# Fitting a minibinder to a hydrophobic patch on thioredoxin

How do you cover a greasy patch of protein surface while satisfying the polar groups around it? This site on a Bacillota thioredoxin presents methionine, phenylalanine and other nonpolar residues alongside lysine, aspartate and glutamine. The binder is a helical minibinder of 87 residues. All structures and outcomes here are computed predictions, and none has been checked by experiment.

Target sequence: MIKELEKDTFKEDLQNGTVLVDFYSKTCGPCKMLSFILDDVDKTKGDDLSIIKIPFEENPDLVEEYGVEGYPTLIAFKDGEEVTRKAGLQQKPVILKMIEEAE

Starting binder: SPERERFEEIVYMFLYKAQVYMEERNDVSPDALEEFYLEFIEEYGIEFPLFEEFIREFVEHWRENGASNTEEFMNLFFSEAGEFMAR

Co-folded model of the target and the binder:
């Protein structure tokens, strides 16, 4: 399942299994390509993965809290704990490996 | 604008699928991209003159300047798309 940030439930959502967070910008070419890659990842993983997309410029508090320095940035969580992160555009095999580490 | 947003969505969806197409065939070339372009517009029913113009200009530039691997192709494509959209 893939969705945009819901601030009221975000911290609770992170607690539920494997979650991949995408800090992105709406004006960033690499971010737009990553969105299509994440659609493929979502189709591959189905119910085993939650993907939450966070607009970087609109969420400075979360950017500061998680120490995100740029976009795109992917962070994989397991039951609310960060497992790994990668900055910049990542291809599907690398993303699937990040998710596997957080399973 | 809706038209600009549609162009951007199509261009970056195309980029992702094009690089997959070329990598699976081990053929990162203007000929391979043009072959994929025709399959792409037929599959998605795309009739969009700005997208056609961009692809034509990009392929011409690629043939003149060269890119021989996926990284060089991606860098050239992002640069050319950005310049095209800035016009």
């Amino acid at each position: 399942m893939i969705k945009e940030l819901e601030k009221d439930t975000f911290k609770e959502d992170l607690q539920n299994g494997t979650v991949l967070v995408d800090f992105y910008s709406k004006t960033c070419g690499p971010c737009k390509m990553l969105s299509f890659i994440l659609d493929d990842v979502d189709k591959t993983k189905g119910d085993d993965l939650s993907i939450i997309k966070i607009p970087f410029e609109e969420n400075p508090d979360l950017v500061e809290e998680y120490g995100v320095e740029g976009y795109p940035t992917l962070i994989a969580f397991k039951d609310g704990e960060e497992v790994t992160r990668k900055a910049g555009l990542q291809q599907k095999p690398v993303i699937l490996k990040m998710i596997e580490e957080a399973e | 604008s809706p038209e600009r947003e549609r162009f951007e969505e199509i261009v970056y969806m195309f980029l992702y699928k094009a690089q997959v197409y070329m990598e699976e065939r081990n053929d990162v070339s203007p000929d391979a991209l043009e072959e994929f372009y025709l399959e792409f517009i037929e599959e998605y029913g795309i009739e969009f003159p700005l997208f056609e113009e961009f692809i034509r200009e990009f392929v011409e530039h690629w043939r003149e300047n060269g890119a021989s691997n996926t990284e060089e192709f991606m860098n050239l494509f992002f640069s050319e798309a950005g310049e095209f959209m800035a016009r």

The binder meets the site with helices 1 and 4. Each mutant is made from, and compared with, the best design so far.

## 1. Leu15Met

Binder Leu15, in helix 1, rests against target Met33. The short version for Leu15Met: likely worse binding. The mutant has no reliable bound structure, but flexible methionine may fill this space less snugly than branched leucine. Leu15 stays.

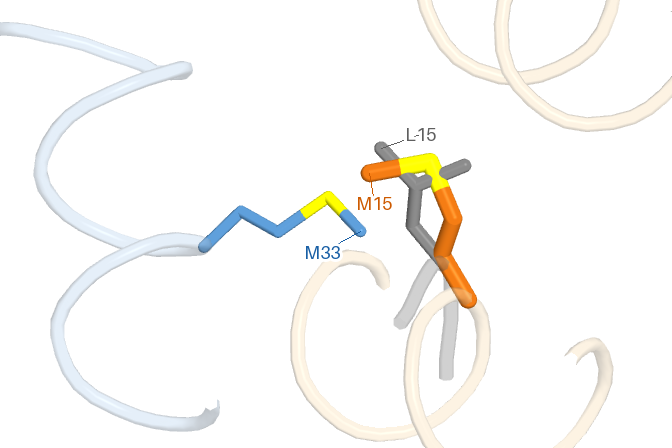
Leu15Met beside target Met33, with the old side chain in gray, the new one in orange and the target in blue. Only one of the repeated predictions is pictured each time, with dashes for its possible hydrogen bonds; the text follows the consensus of the predictions, so the two can differ.

## 2. Glu9Asn

Binder Glu9, in helix 1, only grazes target Phe36. Taken on its own, Glu9Asn appears to favor binding in the model, and it is carried forward. Asparagine makes the same marginal contact, so the contacts don't explain the gain. Removing a charge beside a nonpolar ring may contribute.

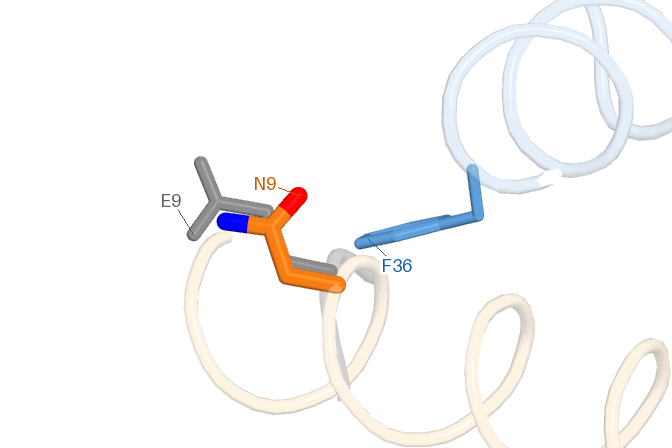
Glu9Asn with target Phe36.

## 3. Tyr16Asn and Phe78Ile

Binder Tyr16, in helix 1, lies across target Met33, Phe36 and Ile37 and hydrogen-bonds to Asp40. Binder Phe78, in helix 4, covers target Gly29, Pro30, Met33 and Leu89. Introducing Tyr16Asn and Phe78Ile is predicted to decrease affinity sharply, and neither is kept.

The binder can no longer be placed with confidence. Losing two broad rings probably strips away much of the buried surface, though the blame can't be divided between them.

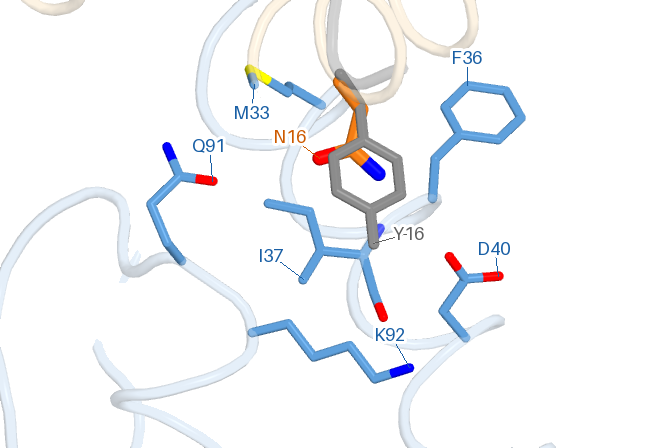
Tyr16Asn laid onto the earlier design's pose, with target Met33, Phe36, Ile37 and Asp40.

## 4. Tyr12Trp and Lys17Asn

In binder helix 1, Tyr12 touches target Gly29, Lys32 and Phe36, while Lys17 has no lasting target contact. The predicted call on Tyr12Trp with Lys17Asn: greatly reduced binding. No dependable complex emerges. Tryptophan may be too bulky here, or asparagine, a poor helix former, may unsettle the helix.

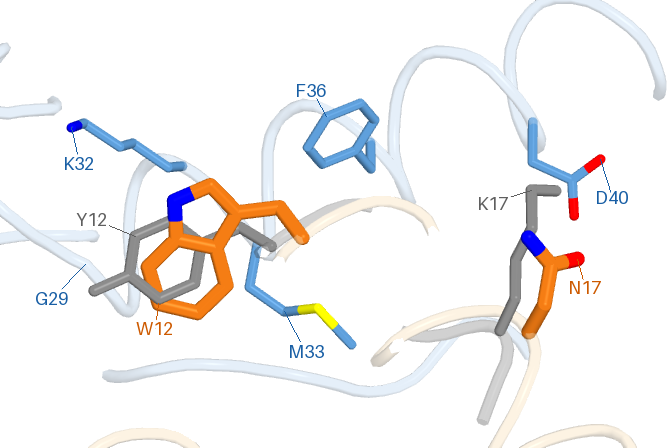
Tyr12Trp and Lys17Asn with target Gly29, Lys32, Met33, Phe36 and Asp40.

## 5. Asn9Tyr and Tyr12Ala

Binder Asn9 skims target Phe36, and binder Tyr12, a helical turn away, meets that ring as well as Gly29 and Lys32. With Asn9Tyr and Tyr12Ala, the binder is expected to bind much less readily. Its placement is uncertain, but a ring at position 9 apparently fails to stand in for the one removed from position 12.

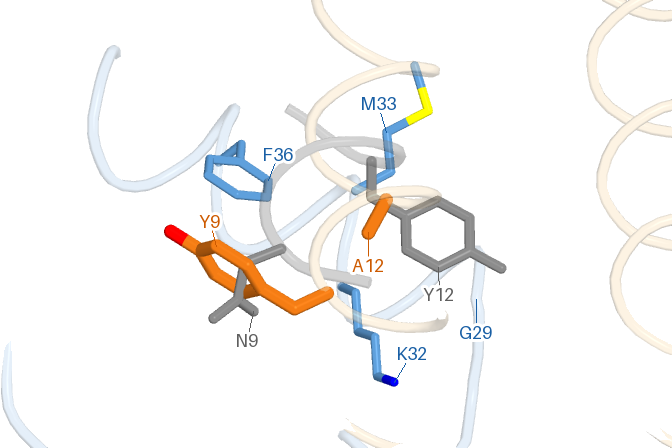
Asn9Tyr and Tyr12Ala with target Gly29, Lys32, Met33 and Phe36.

## 6. Asn9Val and Phe78Leu

Binder Asn9 sits at the fringe of target Phe36, and binder Phe78 spans target Gly29, Pro30, Met33 and Leu89. Modelling Asn9Val with Phe78Leu suggests far poorer binding, with no trustworthy bound arrangement. Leucine is hydrophobic but lacks the flat face that can lie against glycine and proline. That may matter, although valine could share the blame.

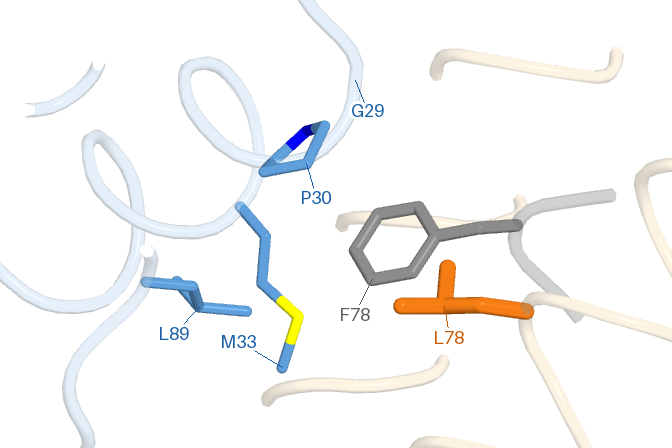
Phe78Leu with target Gly29, Pro30, Met33 and Leu89.

## 7. Asn9Trp and Tyr12Asn

This mutant alters the light touch of binder Asn9 on target Phe36, and the contacts of binder Tyr12 with target Gly29, Lys32 and Phe36. The short version for Asn9Trp with Tyr12Asn: likely much worse binding. The new contacts can't be read reliably. Small, polar asparagine presumably leaves uncovered the surface that tyrosine buries.

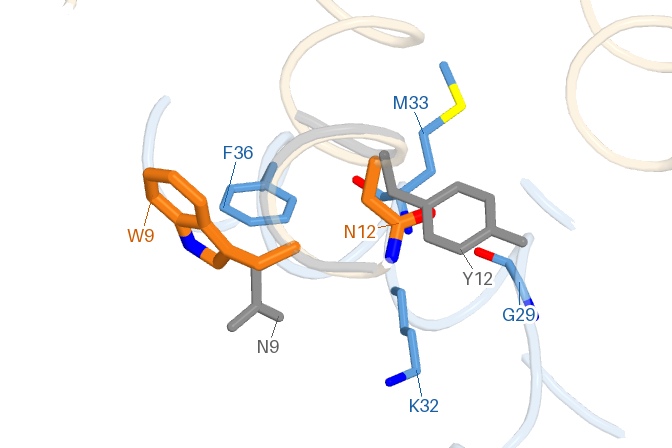
Asn9Trp and Tyr12Asn overlaid on the earlier design's pose, with target Gly29, Lys32, Met33 and Phe36.

## 8. Tyr12Gln

Here only binder Tyr12 changes, opposite target Gly29, Lys32 and Phe36. Taken on its own, Tyr12Gln is predicted to disfavor binding strongly, and the model finds no convincing fit.

This isolates position 12. Glycine has no side chain, so it leaves room for a ring to approach the target backbone, and lysine offers a hydrocarbon stem to lean on. Glutamine is probably too narrow and polar to use either well. Tyr12 stays.

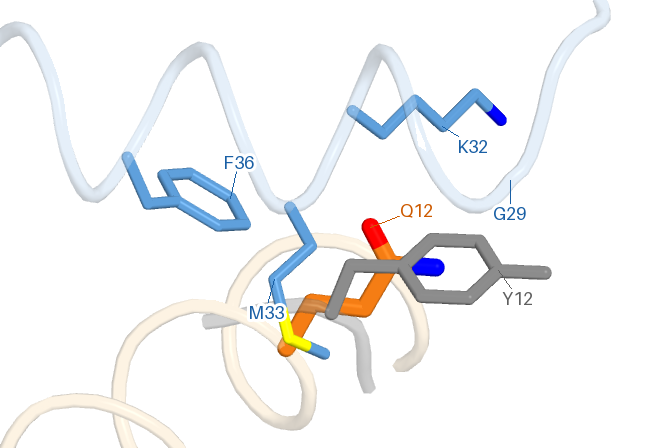
Tyr12Gln with target Gly29, Lys32, Met33 and Phe36.

## 9. Met13Tyr and Phe78Tyr

Binder Met13, in helix 1, leans on target Phe36, while binder Phe78 sits against target Gly29, Pro30, Met33 and Leu89. Introducing Met13Tyr and Phe78Tyr greatly decreases the computed affinity and leaves the binding geometry unresolved. A rigid ring at 13 could crowd Phe36, or the added hydroxyl at 78 could be buried without a partner.

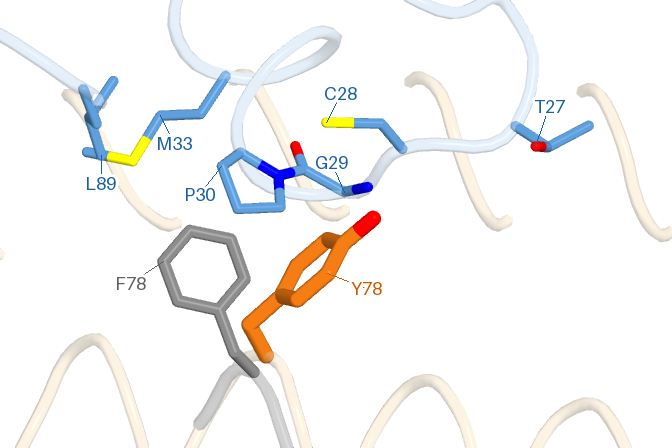
Phe78Tyr laid onto the earlier design's pose, with target Thr27, Cys28, Gly29, Pro30, Met33 and Leu89.

## 10. Asn9Ser

Binder Asn9 just brushes target Phe36. The predicted call on Asn9Ser: reduced binding. Serine brushes the same ring, so the contacts offer no explanation. Since both residues are neutral, lack of charge can't be all that matters at this position. Asn9 stays.

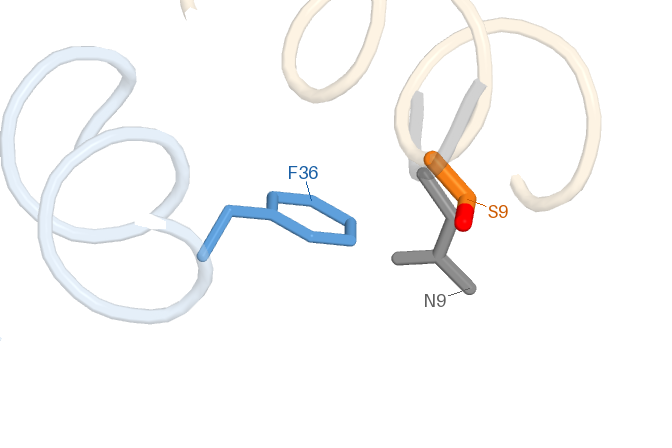
Asn9Ser with target Phe36.

## 11. Asn9Ile and Tyr12Leu

Binder Asn9 borders target Phe36, and binder Tyr12 lies along target Gly29, Lys32 and Phe36. With Asn9Ile and Tyr12Leu, the binder is expected to engage the target far less readily. No clear binding mode results. Hydrophobicity alone seems a poor substitute for tyrosine's shape, though isoleucine's effect isn't separated out.

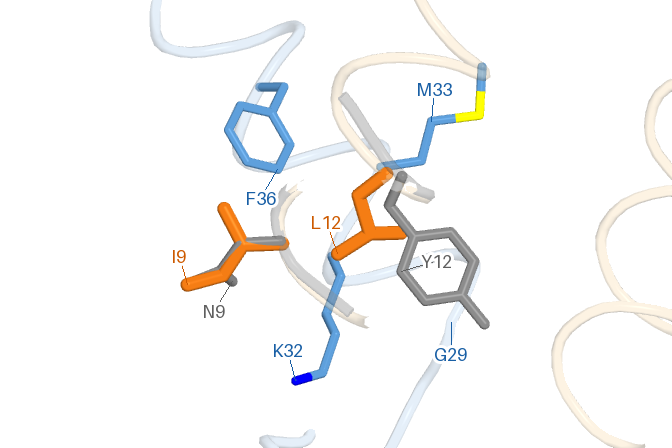
Asn9Ile and Tyr12Leu overlaid on the earlier design's pose, with target Gly29, Lys32, Met33 and Phe36.

## 12. Phe78Thr

Binder Phe78 bridges Gly29, Pro30 and Met33 on the target helix and Leu89 in a target loop. Modelling Phe78Thr suggests much poorer binding, without a credible docked structure. This time the loss belongs to position 78 alone. Threonine is probably too short and polar to span the patch, and its beta-branching suits a helix poorly.

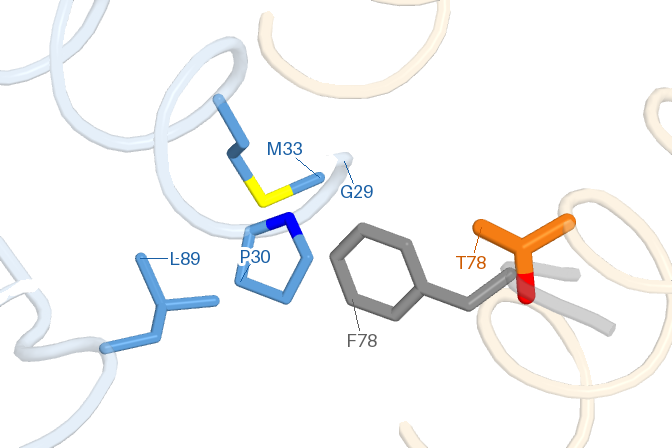
Phe78Thr with target Gly29, Pro30, Met33 and Leu89.

## 13. Gln19Val

Binder Gln19, in helix 1, touches target Met33 and hydrogen-bonds to Gln91 in a target loop. The short version for Gln19Val: likely better binding. It joins Asn9 in the best design so far.

Valine keeps the Met33 contact and gives up the hydrogen bond. Such bonds often earn little when water can replace them, so a compact nonpolar neighbor for methionine may be worth more.

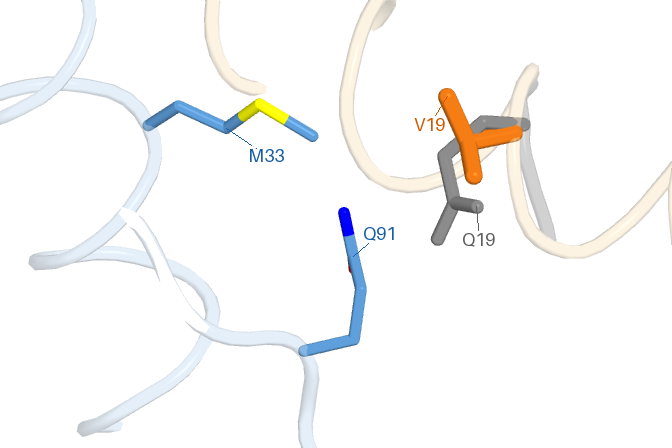
Gln19Val with target Met33 and Gln91.

## 14. Leu15Met and Tyr16Phe

Binder Leu15 and Tyr16 both touch target Met33, and the tyrosine also meets Phe36 and Ile37 and hydrogen-bonds to Asp40. Taken together, Leu15Met and Tyr16Phe are predicted to disfavor binding heavily. The complex is too uncertain to interpret. Phenylalanine lacks the hydroxyl needed for Asp40, but Leu15Met is already unfavorable alone, so the hydroxyl's value remains open.

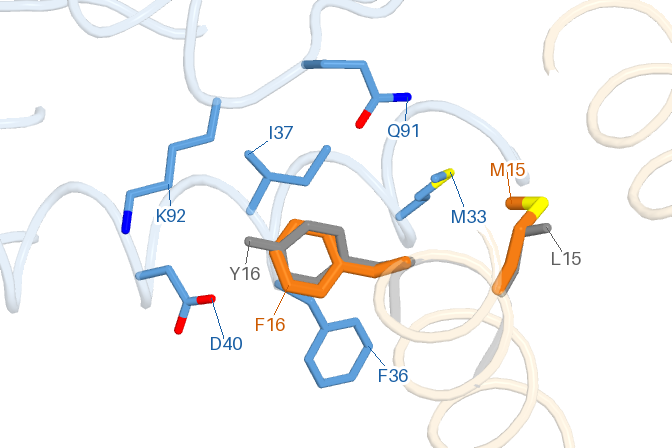
Leu15Met and Tyr16Phe laid onto the earlier design's pose, with target Met33, Phe36, Ile37 and Asp40.

## 15. Ile55Val and Gly82Asp

Binder Ile55, in helix 3, and Gly82, in helix 4, make no persistent contact with the target. Introducing Ile55Val and Gly82Asp increases the predicted affinity, and both are carried forward.

Neither new residue holds a target contact, so the interface gives no direct explanation. Replacing flexible glycine might steady helix 4, or valine might adjust the binder's own packing. Neither can be credited alone.

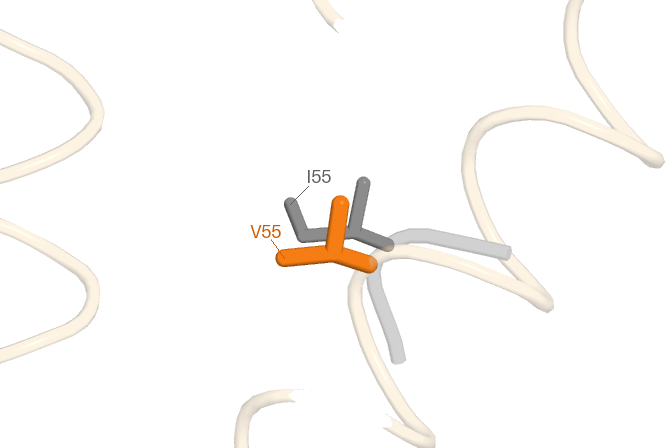
Ile55Val, with no target residue close enough to be drawn.

## 16. Glu8Gln and Phe78Val

Binder Glu8, in helix 1, forms a salt bridge with target Lys32, and binder Phe78 covers target Gly29, Pro30, Met33 and Leu89. The predicted call on Glu8Gln with Phe78Val: sharply reduced binding, with no well-defined complex. Glutamine removes the charge pairing, but valine is about as small as threonine and could account for the loss by itself.

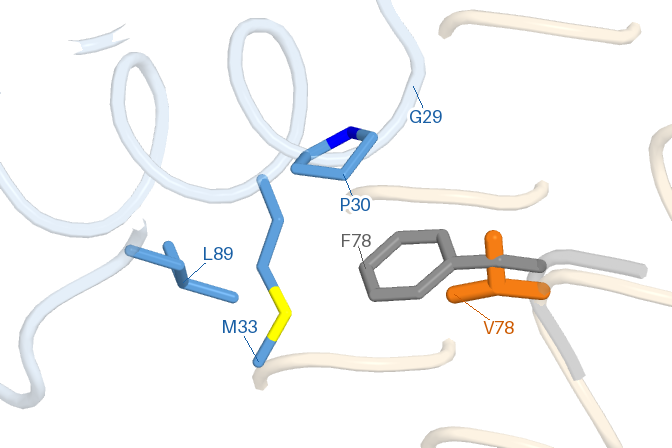
Phe78Val with target Gly29, Pro30, Met33 and Leu89.

## 17. Tyr16Leu and Phe78Tyr

Binder Tyr16 and Phe78 share target Met33, the first reaching on to Asp40 and the second to Pro30 and Leu89. With Tyr16Leu and Phe78Tyr, the binder is expected to bind far less readily, and its orientation is in doubt. Leucine loses both the ring and the hydroxyl. Tyrosine at 78 is again suspect, though again it has company.

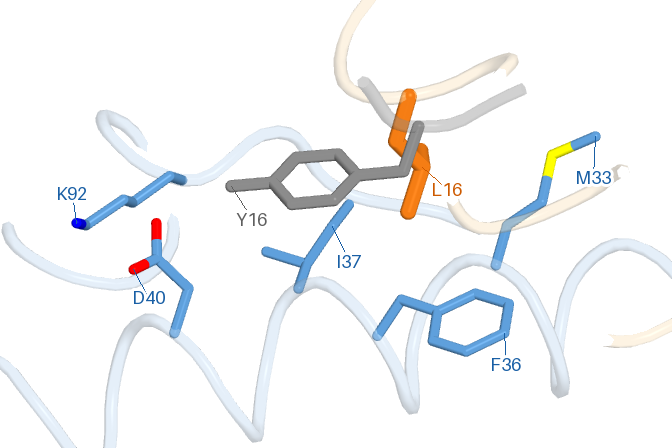
Tyr16Leu with target Met33, Phe36, Ile37, Asp40 and Lys92.

## 18. Leu15Met

Binder Leu15 still rests on target Met33, now with binder Val19 a turn away. Modelling Leu15Met in this background suggests far poorer binding, so leucine stays. Met15 does reach Met33, but Val19 loses its own contact with that residue. The longer side chain plausibly disturbs the fit of its neighbor.

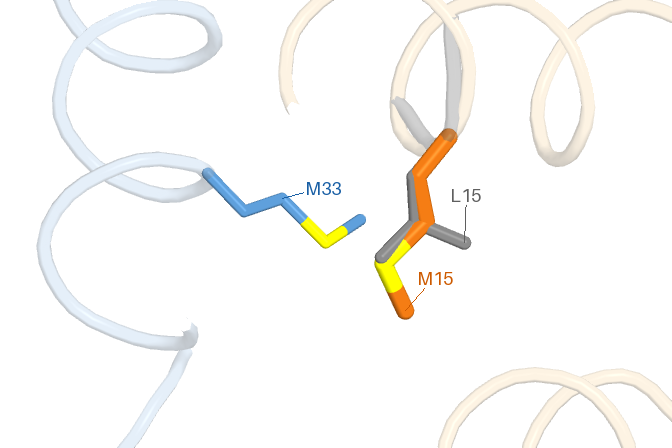
Leu15Met with target Met33.

## What this target wants

The best design overall carries Glu9Asn, Gln19Val, Ile55Val and Gly82Asp. It is predicted to bind far better than the start, and its interface is modelled with confidence.

Final binder: SPERERFENIVYMFLYKAVVYMEERNDVSPDALEEFYLEFIEEYGIEFPLFEEFVREFVEHWRENGASNTEEFMNLFFSEADEFMAR

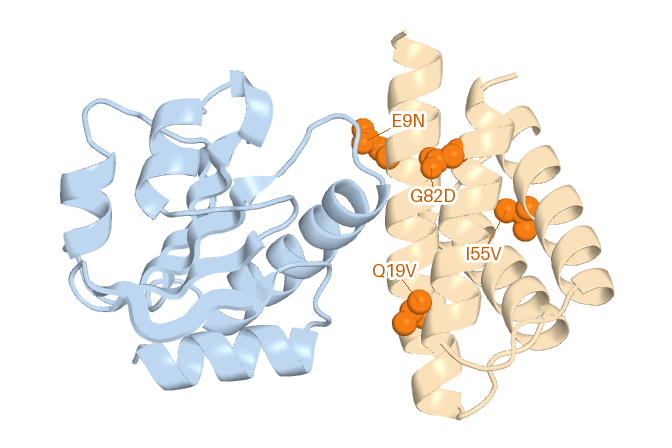
The final complex, with the target in pale blue, the binder in pale orange and the side chains that differ from the start as orange spheres.

The predictions favor a close nonpolar enclosure of target Met33, built from binder Leu15, Tyr16, Val19, Met74 and Phe78. Leucine is preferred to methionine at 15, and valine to glutamine at 19, even at the cost of a hydrogen bond.

They also favor flat rings against the target helix, with binder Tyr12 over Gly29, Lys32 and Phe36, and binder Phe78 over Gly29 and Pro30. Single mutations support both. Binder Tyr16 bonding to target Asp40, binder Met13 against target Phe36 and binder Glu8 paired with target Lys32 look worth keeping too, though that evidence comes only from double mutants.

Outside the central patch, the predictions prefer asparagine at binder position 9, and Val55 together with Asp82. They disfavor trading the interface rings for small or polar side chains, and even conservative swaps at those positions fare badly in the pairs tried.